# Tuning a minibinder against a bacterial hydroxylase domain

A phenylalanine on one of the target's strands sat at the heart of this site, ringed by nonpolar binder side chains. The target was an aspartyl/asparaginyl/proline hydroxylase domain-containing protein from Pseudomonadota, and the binder had 82 residues.

Target: MNALPLVFSGKRCPNVLFSRLKAGATIPPHNGMINSRLIGHLPLIIPDDCGFRVGNQTRQWALGEAFLFDDTIEHEAWNHSSEDRFVLILEVWKPELNEAEQELITRMLTAVDSYGA

Starting binder: GSAAQVARIARAMGLDPDNPDYELWLIDEDFRIDVDALDSDRPYVLVDPDGEIIAVIADAKARKALREVIIVLHRYRRRNRQ

This is the structural model for those sequences.
Amino acid sequence: MNALPLVFSGKRCPNVLFSRLKAGATIPPHNGMINSRLIGHLPLIIPDDCGFRVGNQTRQWALGEAFLFDDTIEHEAWNHSSEDRFVLILEVWKPELNEAEQELITRMLTAVDSYGA
Amino acid sequence: GSAAQVARIARAMGLDPDNPDYELWLIDEDFRIDVDALDSDRPYVLVDPDGEIIAVIADAKARKALREVIIVLHRYRRRNRQ
Repeated sequence: MNALPLVFSGKRCPNVLFSRLKAGATIPPHNGMINSRLIGHLPLIIPDDCGFRVGNQTRQWALGEAFLFDDTIEHEAWNHSSEDRFVLILEVWKPELNEAEQELITRMLTAVDSYGA
Repeated sequence: GSAAQVARIARAMGLDPDNPDYELWLIDEDFRIDVDALDSDRPYVLVDPDGEIIAVIADAKARKALREVIIVLHRYRRRNRQ
């Protein structure tokens, strides 16, 4: 596995999430709010008739094949099947950020978490 | 707690954390991970803290990829605690 520049949430552990999209459900068009990192999807369970759109591009998940996208671009997902869909969500730094910039952003995100708690 | 952290992460992604149509869990906060058990050829069973089976991951390619991510996370946690 190539080293991924994972984003920390202030606990010094990268954020990695399991994401369930229930049978018949959709995630409507939306935008993320952090432009310093990319989102990765690692498909774990993909029923037929599932899809993902980012901007003008539509794709399907392929089991075990991760991809990255910029979630500040409008995106949506759907599961038109009778089964639940599962992906792993990863946060990955954009390649143009150096280590000092990553550290600064990490400290800012850590402070927001402490204040918002 | 992890529910509050998941909610903050979801909102930063533009997601409604209270929408019942999708669910999110932190892999290291909401689930226990035994790295040695991940070498099995058997399906991975994801179980929440209440003992409910969330998912069964049977595909070999998906299991291999997930195992690699978990190993990287485990190594990272060890190094950053020191």

All structures and binding outcomes here were computed, with no experiment behind them. Each candidate was built on and compared with the incumbent, the best design so far. Changes always refer to the binder.

## V6S, D21Y, I57M, D59Q

For these changes, predicted binding to the starting design's target was far lower. Ser6 in the first helix lost valine's faint touch on target Leu17. Loop residues Tyr21 and Gln59 kept their predecessors' contacts, and Met57 in the third strand added target Phe18. The contacts did not explain so large a drop.

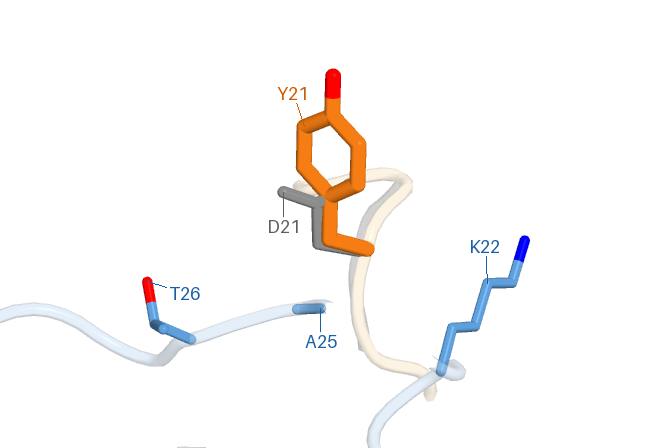
D21Y near target Lys22, Ala25 and Thr26, with the old side chain gray, the new one orange and the target's residues blue. The close-ups each come from a single predicted structure, whose polar contacts are dashed; some don't hold up in repeat predictions, and the text doesn't count them.

## Q5W, I54M, A55V, D59I

Once these were in place, the binder was predicted to bind far more loosely. No reliable pose emerged. Position 5 had only grazed the target, whereas third-strand Ile54 and Ala55 had rested against target Phe86, and Asp59 against target Leu63. Reshaping that stretch may have spoiled the fit.

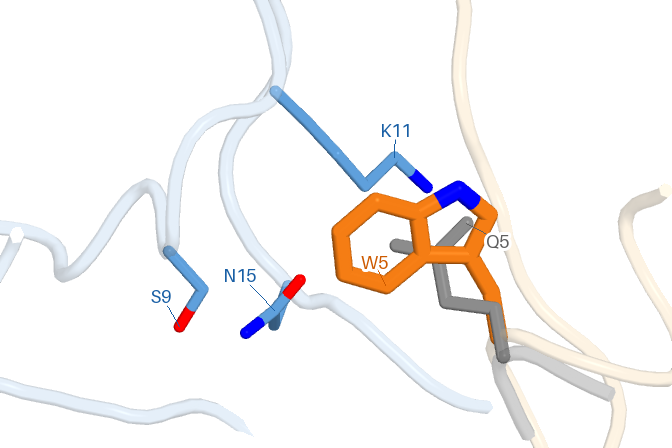
Q5W beside target Ser9, Lys11 and Asn15.

## Q5E, P20E, W25I, L26P

This set probably left the binder binding far less tightly in the model, which could not place it with confidence. Trp25 and Leu26 had covered target Phe18 and Leu17 from the first strand, which paired with the target's backbone. Proline lacks an amide hydrogen and suits strands poorly, making L26P a plausible culprit.

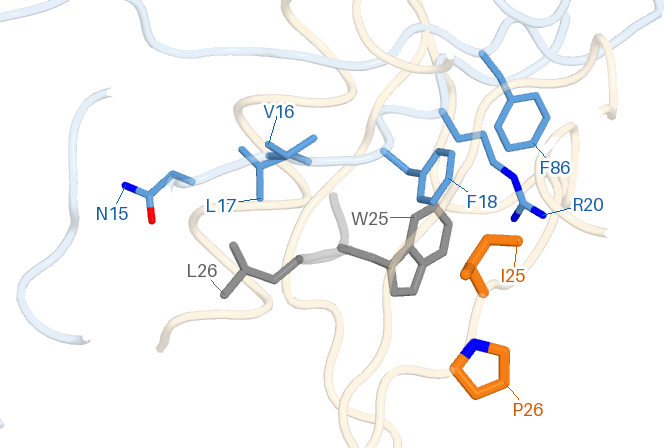
W25I and L26P near target Leu17, Phe18 and Arg20, with the variant laid onto the earlier pose.

## Y22I, W25F, Y76W, R77F

For this candidate, predicted binding was higher, and it became the incumbent. In the first strand, Ile22 kept target Ile27 but lost target Leu21, while Phe25 held target Phe18 but lost target Arg20. In the third helix, Trp76 moved from target Phe8 and Pro14 to Arg12 and Cys13, and Phe77 stayed against that cysteine. Larger aromatic surfaces may have suited this loop, though no change was isolated.

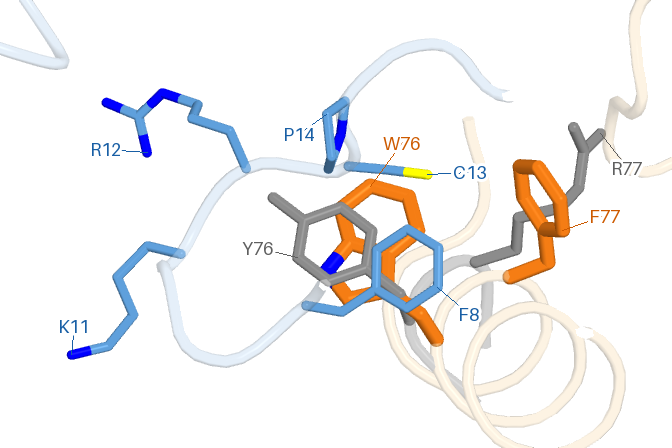
Y76W and R77F beside target Phe8, Arg12, Cys13 and Pro14.

## A12S, D39A, D59N, E68R

With these added, the binder was predicted to bind more tightly, and all were carried into a new incumbent. First-helix Ser12 kept alanine's contacts with target Met33 and Ile34 and gained a hydrogen bond involving the backbone, to target Arg37. Asn59 stayed against target Leu63, second-helix Ala39 made no steady contact, and third-helix Arg68 brushed target Leu4 and Val112. The new bond or the loss of acidic side chains may have helped. Binder Phe25 also regained target Arg20, and binder Ile33 reached target Phe18.

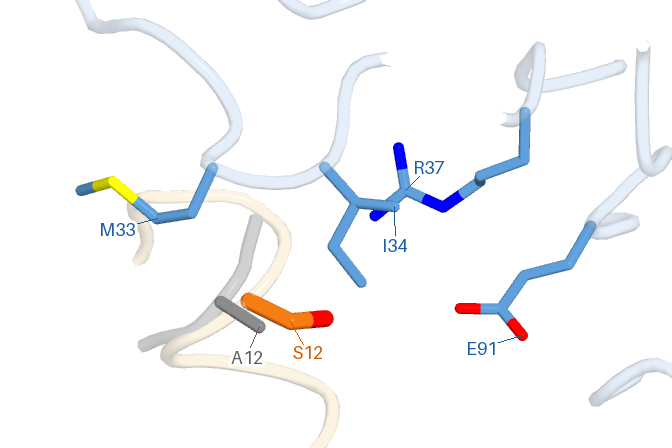
A12S beside target Met33, Ile34 and Arg37.

## L24G, L26Q, I57L, R68F

These changes likely left the modelled binder binding far less tightly. Both first-strand leucines had covered target Leu17, which glycine and glutamine only grazed, so lost hydrophobic burial was a reasonable suspect. Leu57 traded target Leu44 for Ile45, and Phe68 found no steady partner. Binder Trp76 lost a hydrogen bond that it had made in the incumbent to the backbone of target Phe8.

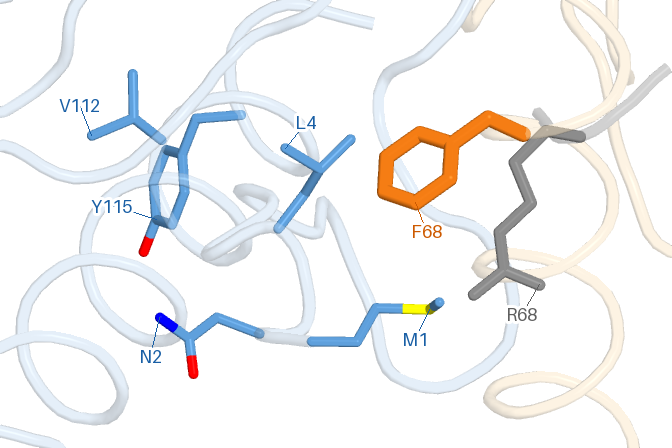
R68F near target Met1, Leu4 and Val112.

## L15I, K61F, A65T, R68Y

Predicted binding for this group was far lower. In the third helix, Phe61 reached target Leu42 but gave up lysine's salt bridge to target Glu65, Thr65 lost alanine's contact with that leucine, and Tyr68 met target Met1. Loop residue Ile15 only skimmed target His30. The new aromatic contacts apparently did not repay these losses.

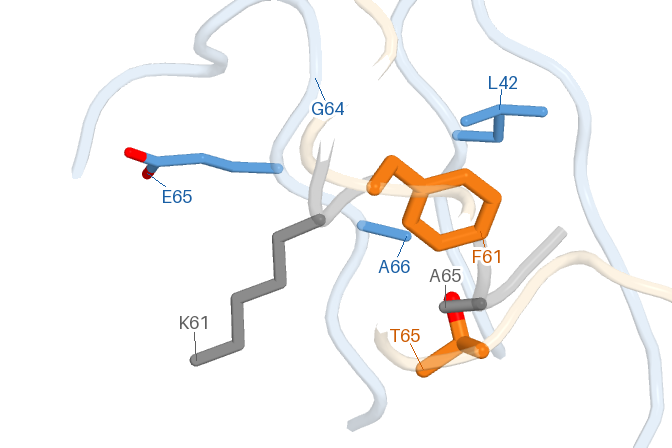
K61F and A65T near target Leu42 and Glu65, with the old binder laid onto the new pose.

## I22Y, K64R, V72A, R79L

Once these were made, the binder was predicted to bind about as before, and the incumbent stayed. Tyr22 recovered target Leu21, while third-helix Ala72 kept target Phe8 but lost Leu4. In the same helix, positions 64 and 79 had little or no contact either way. The tie suggested that restoring tyrosine was tolerable, although opposing effects could have cancelled.

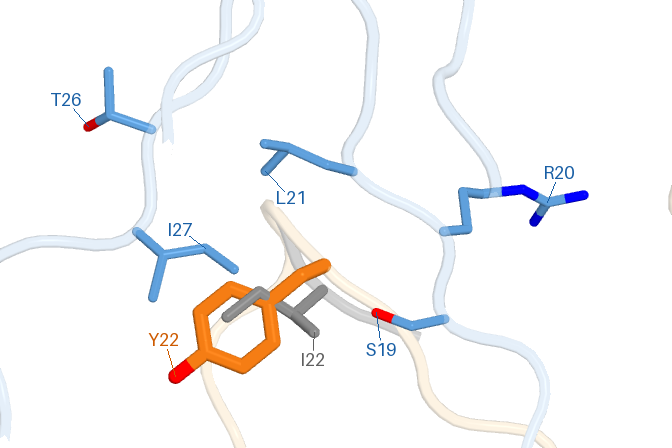
I22Y beside target Leu21 and Ile27.

## G14A, L24A, F25R, R68E

This combination probably left the binder binding far less tightly, by prediction. Arg25 kept the backbone bond to target Phe18 but no longer covered its ring, and it brought positive charge near target Arg20. Ala24 only grazed target Leu17 and Ser19. Loop position 14 stayed marginal, and Glu68 had no steady contact. Stripping nonpolar bulk from the strand was the likeliest cost.

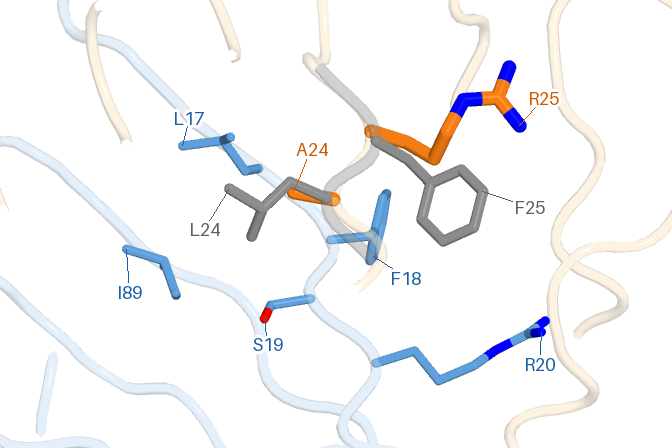
F25R and L24A near target Leu17, Phe18, Ser19 and Arg20.

## N59L, A62D, L66D, L73M

For these changes, computed binding was far lower. The pose shifted, and none of the new side chains held a steady contact. In the third helix, Ala62 had met target Leu44, Leu66 had sat among target Phe18, Leu44 and Leu88, and Leu73 had touched target Val16. Carboxylates are costly to bury, so the aspartates probably clashed with this oily patch.

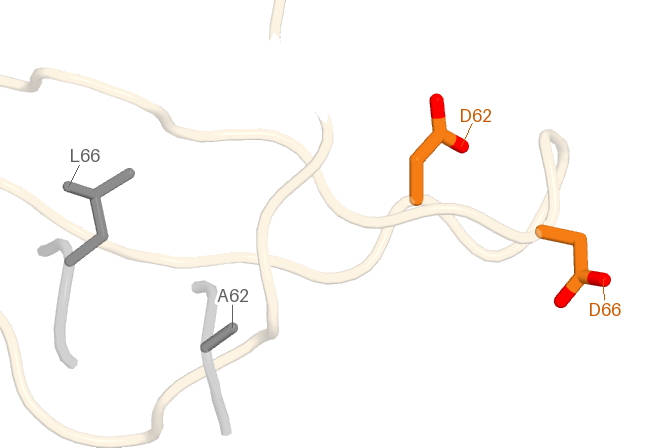
L66D and A62D, with the old binder laid onto the new pose and no target residue close enough to draw.

## I22F, E23Q, L66V, V72L

With this set in place, the binder was predicted to bind far more loosely. First-strand Gln23 still hydrogen-bonded to target Arg20 but lost glutamate's salt bridge. The shorter Val66 no longer reached target Leu88, and Leu72 only grazed target Phe8. Phe22 gained target Leu21, apparently too little to offset the lost charge pair and thinner packing.

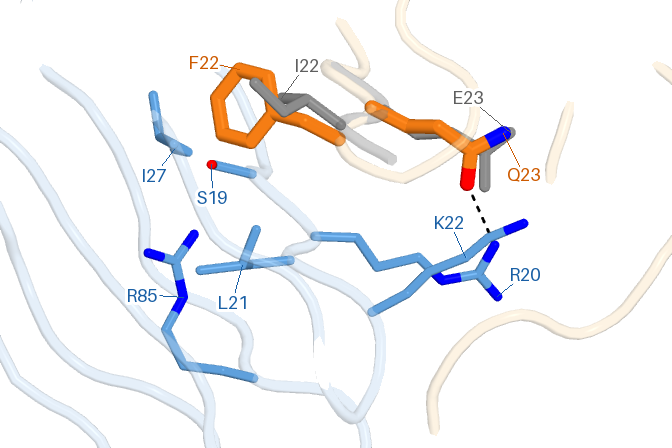
E23Q and I22F beside target Arg20, Leu21, Lys22 and Ile27.

## E23I, F25V, F31W, L66I

In the model, these likely left the binder binding far less tightly. It took a different pose, in which Ile23 had no steady contact and Val25 had lost its backbone bond to target Phe18. Loop residue Trp31 bonded to the backbone of target Val16, and Ile66 kept leucine's partners. This pointed toward disrupted strand pairing.

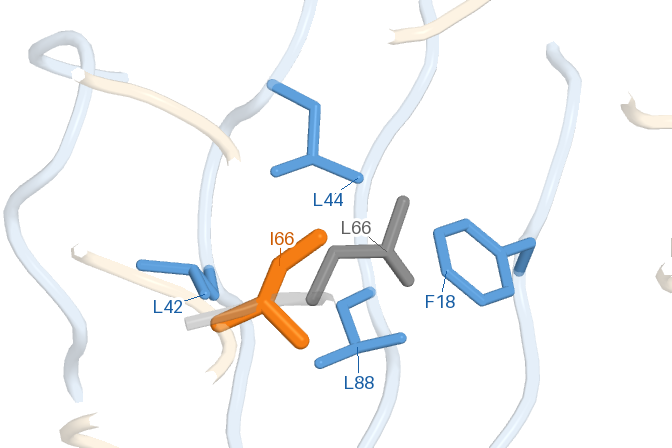
L66I among target Phe18, Leu42, Leu44 and Leu88.

## E23D, F25Y, L26F, I33V

For this candidate, predicted binding was plainly lower. Asp23 kept the salt bridge to target Arg20 but lost target Lys22, and Tyr25 held target Phe18 but not Arg20. Phe26 spread from target Leu17 onto Cys13 and Asn15, while loop residue Val33 fell short of target Phe18. Preserving the charge and the aromatic ring may have limited the damage.

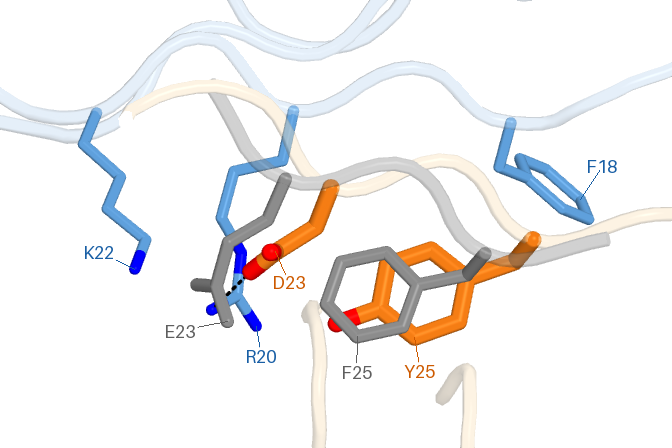
E23D and F25Y beside target Phe18, Arg20 and Lys22.

## F25I, L26P, L73F, W76Y

Once these went in, the binder was expected to bind far more loosely. Pro26 only skimmed target Leu17, and Ile25 kept target Phe18 but lost Arg20. Tyr76 lacked tryptophan's hydrogen bond to the backbone of target Phe8. Phe73 added target Leu6 and Pro14, which probably could not compensate for a weakened strand.

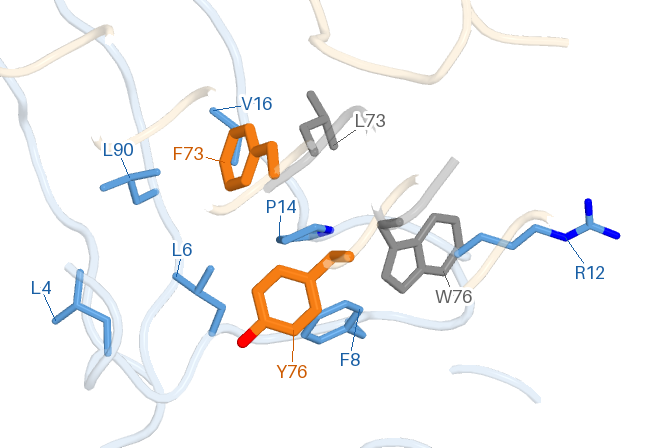
W76Y and L73F near target Leu6, Phe8, Pro14 and Val16.

## P20Y, E23V, V72L, L73I

These probably left the modelled binder binding far less tightly. Val23 kept the backbone pairing with target Arg20 but could not form a salt bridge, and loop residue Tyr20 lost proline's backbone bond to target Lys22. Leu72 lost target Phe8, while Ile73 stayed on target Val16. Losing polar anchors around the strand again seemed costly.

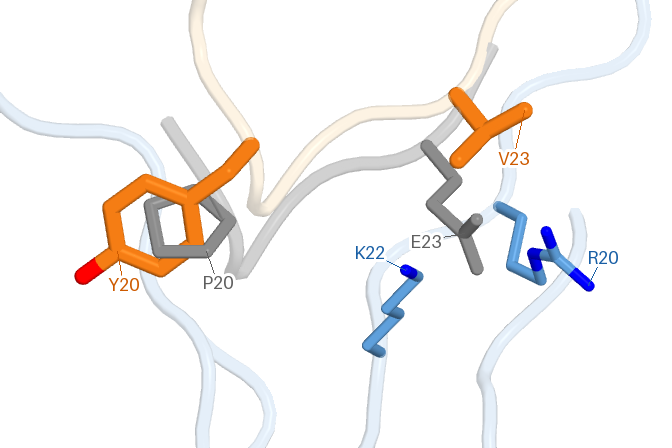
E23V and P20Y beside target Arg20 and Lys22.

## F25I, L46G, A62L, L73M

Predicted binding for this set was far lower. The pose shifted, and second-strand Gly46 lost target Phe18, as did binder Phe31 and Ile33, although Ile25 still touched it. Leu62 added target Ile45 and Phe86, and Met73 swapped target Val16 for Phe8. The cluster around the central phenylalanine appeared to have come apart.

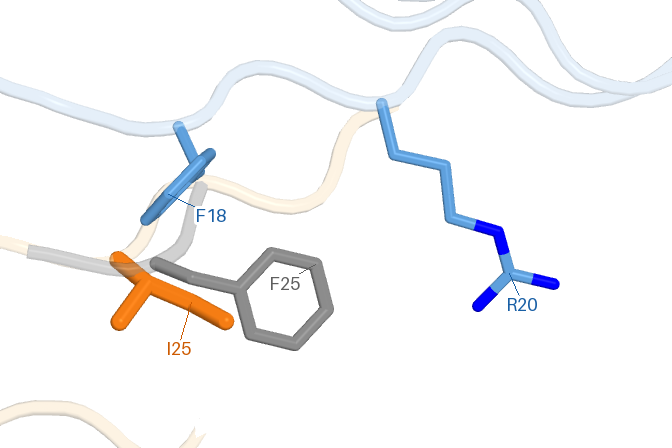
F25I beside target Phe18 and Arg20.

## P20A, F31Y, I57V, A65G

With these made, the binder was predicted to bind far more loosely. Ala20 kept the backbone bond to target Lys22, but in a shifted pose Tyr31, Val57 and Gly65 lost target Phe18, Leu44 and Leu42, respectively. Trimming nonpolar groups and adding a hydroxyl may have loosened the hydrophobic face, and glycine also tends to weaken helices.

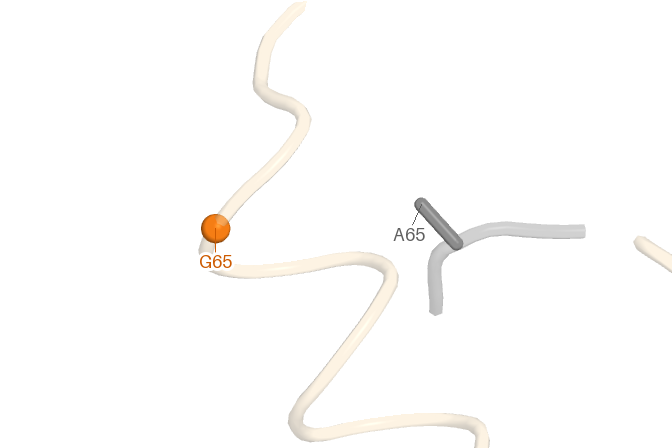
A65G, with the old binder laid onto the new pose and no target residue close enough to draw.

## I22S, K61D, A65S, F77Y

By prediction, this group likely left the binder binding far less tightly. Asp61 replaced the salt bridge to target Glu65 with a like charge, a plausible source of repulsion. Ser22 and Ser65 still met target Ile27 and Leu42, though with polar side chains, and Tyr77 lay against target Cys13.

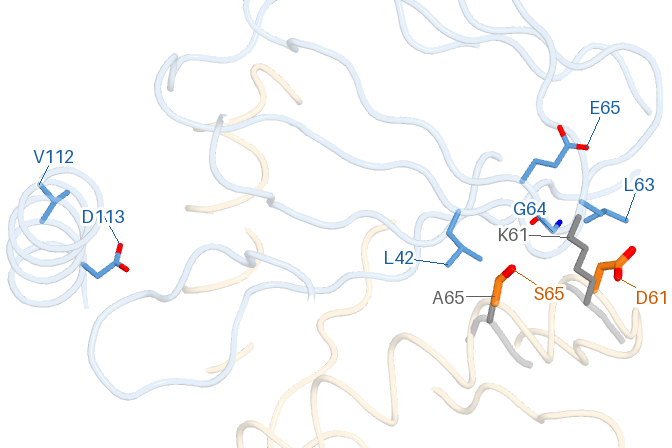
K61D and A65S near target Leu42, Gly64 and Glu65.

## L24V, A62K, K64Q, R68L

For these changes, predicted binding was far lower. No dependable pose was found, so the cause stayed uncertain. Positions 64 and 68 had been marginal, but Leu24 had covered target Leu17 and Ala62 had faced target Leu44, where a long, charged lysine would probably fit poorly.

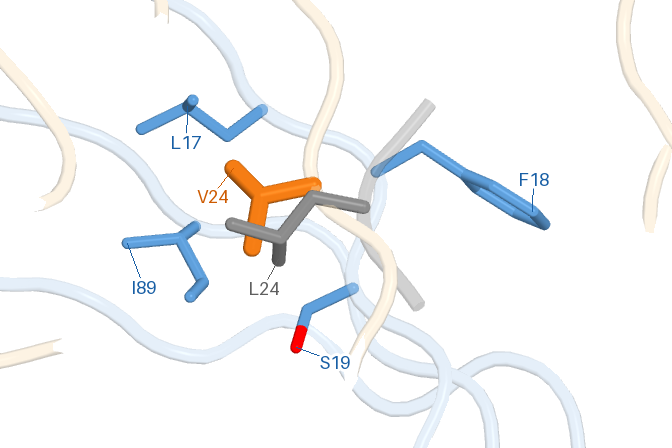
L24V near target Leu17, Phe18 and Ser19.

## What the predictions favored

The best design carried Y22I, W25F, Y76W and R77F together with A12S, D39A, D59N and E68R. It was predicted to bind far better than the start, with a confidently modelled interface.

Final binder: GSAAQVARIARSMGLDPDNPDIELFLIDEDFRIDVDALASDRPYVLVDPDGEIIAVIANAKARKALRRVIIVLHRWFRRNRQ

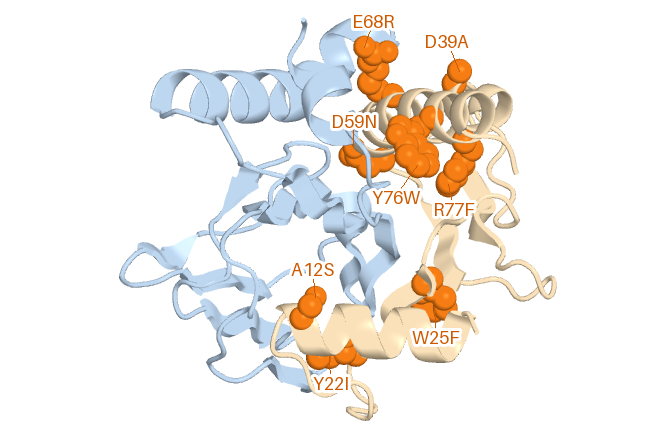
The final complex, with the target pale blue, the binder pale orange and side chains that differ from the start as orange spheres.

Because changes came in groups, preferences at single positions remained inferences. The predictions favored a binder strand paired with target Val16 through Arg20, with an acid at binder position 23 for target Arg20, leucines at 24 and 26 over target Leu17, and phenylalanine at 25. Binder Ile27, Phe31, Ile33, Leu46 and Leu66 completed the nonpolar shell around target Phe18.

Along the binder's third helix, they favored lysine at 61 opposite target Glu65, alanines at 62 and 65 against target Leu44 and Leu42, and tryptophan at 76 beside target Phe8. Serine at binder position 12 accompanied a further bond to target Arg37, while position 22 accepted isoleucine or tyrosine.

The things to avoid, on these predictions, were proline or glycine in the pairing strand, charges against the hydrophobic patch, loss of either salt bridge, and a thinner shell around target Phe18.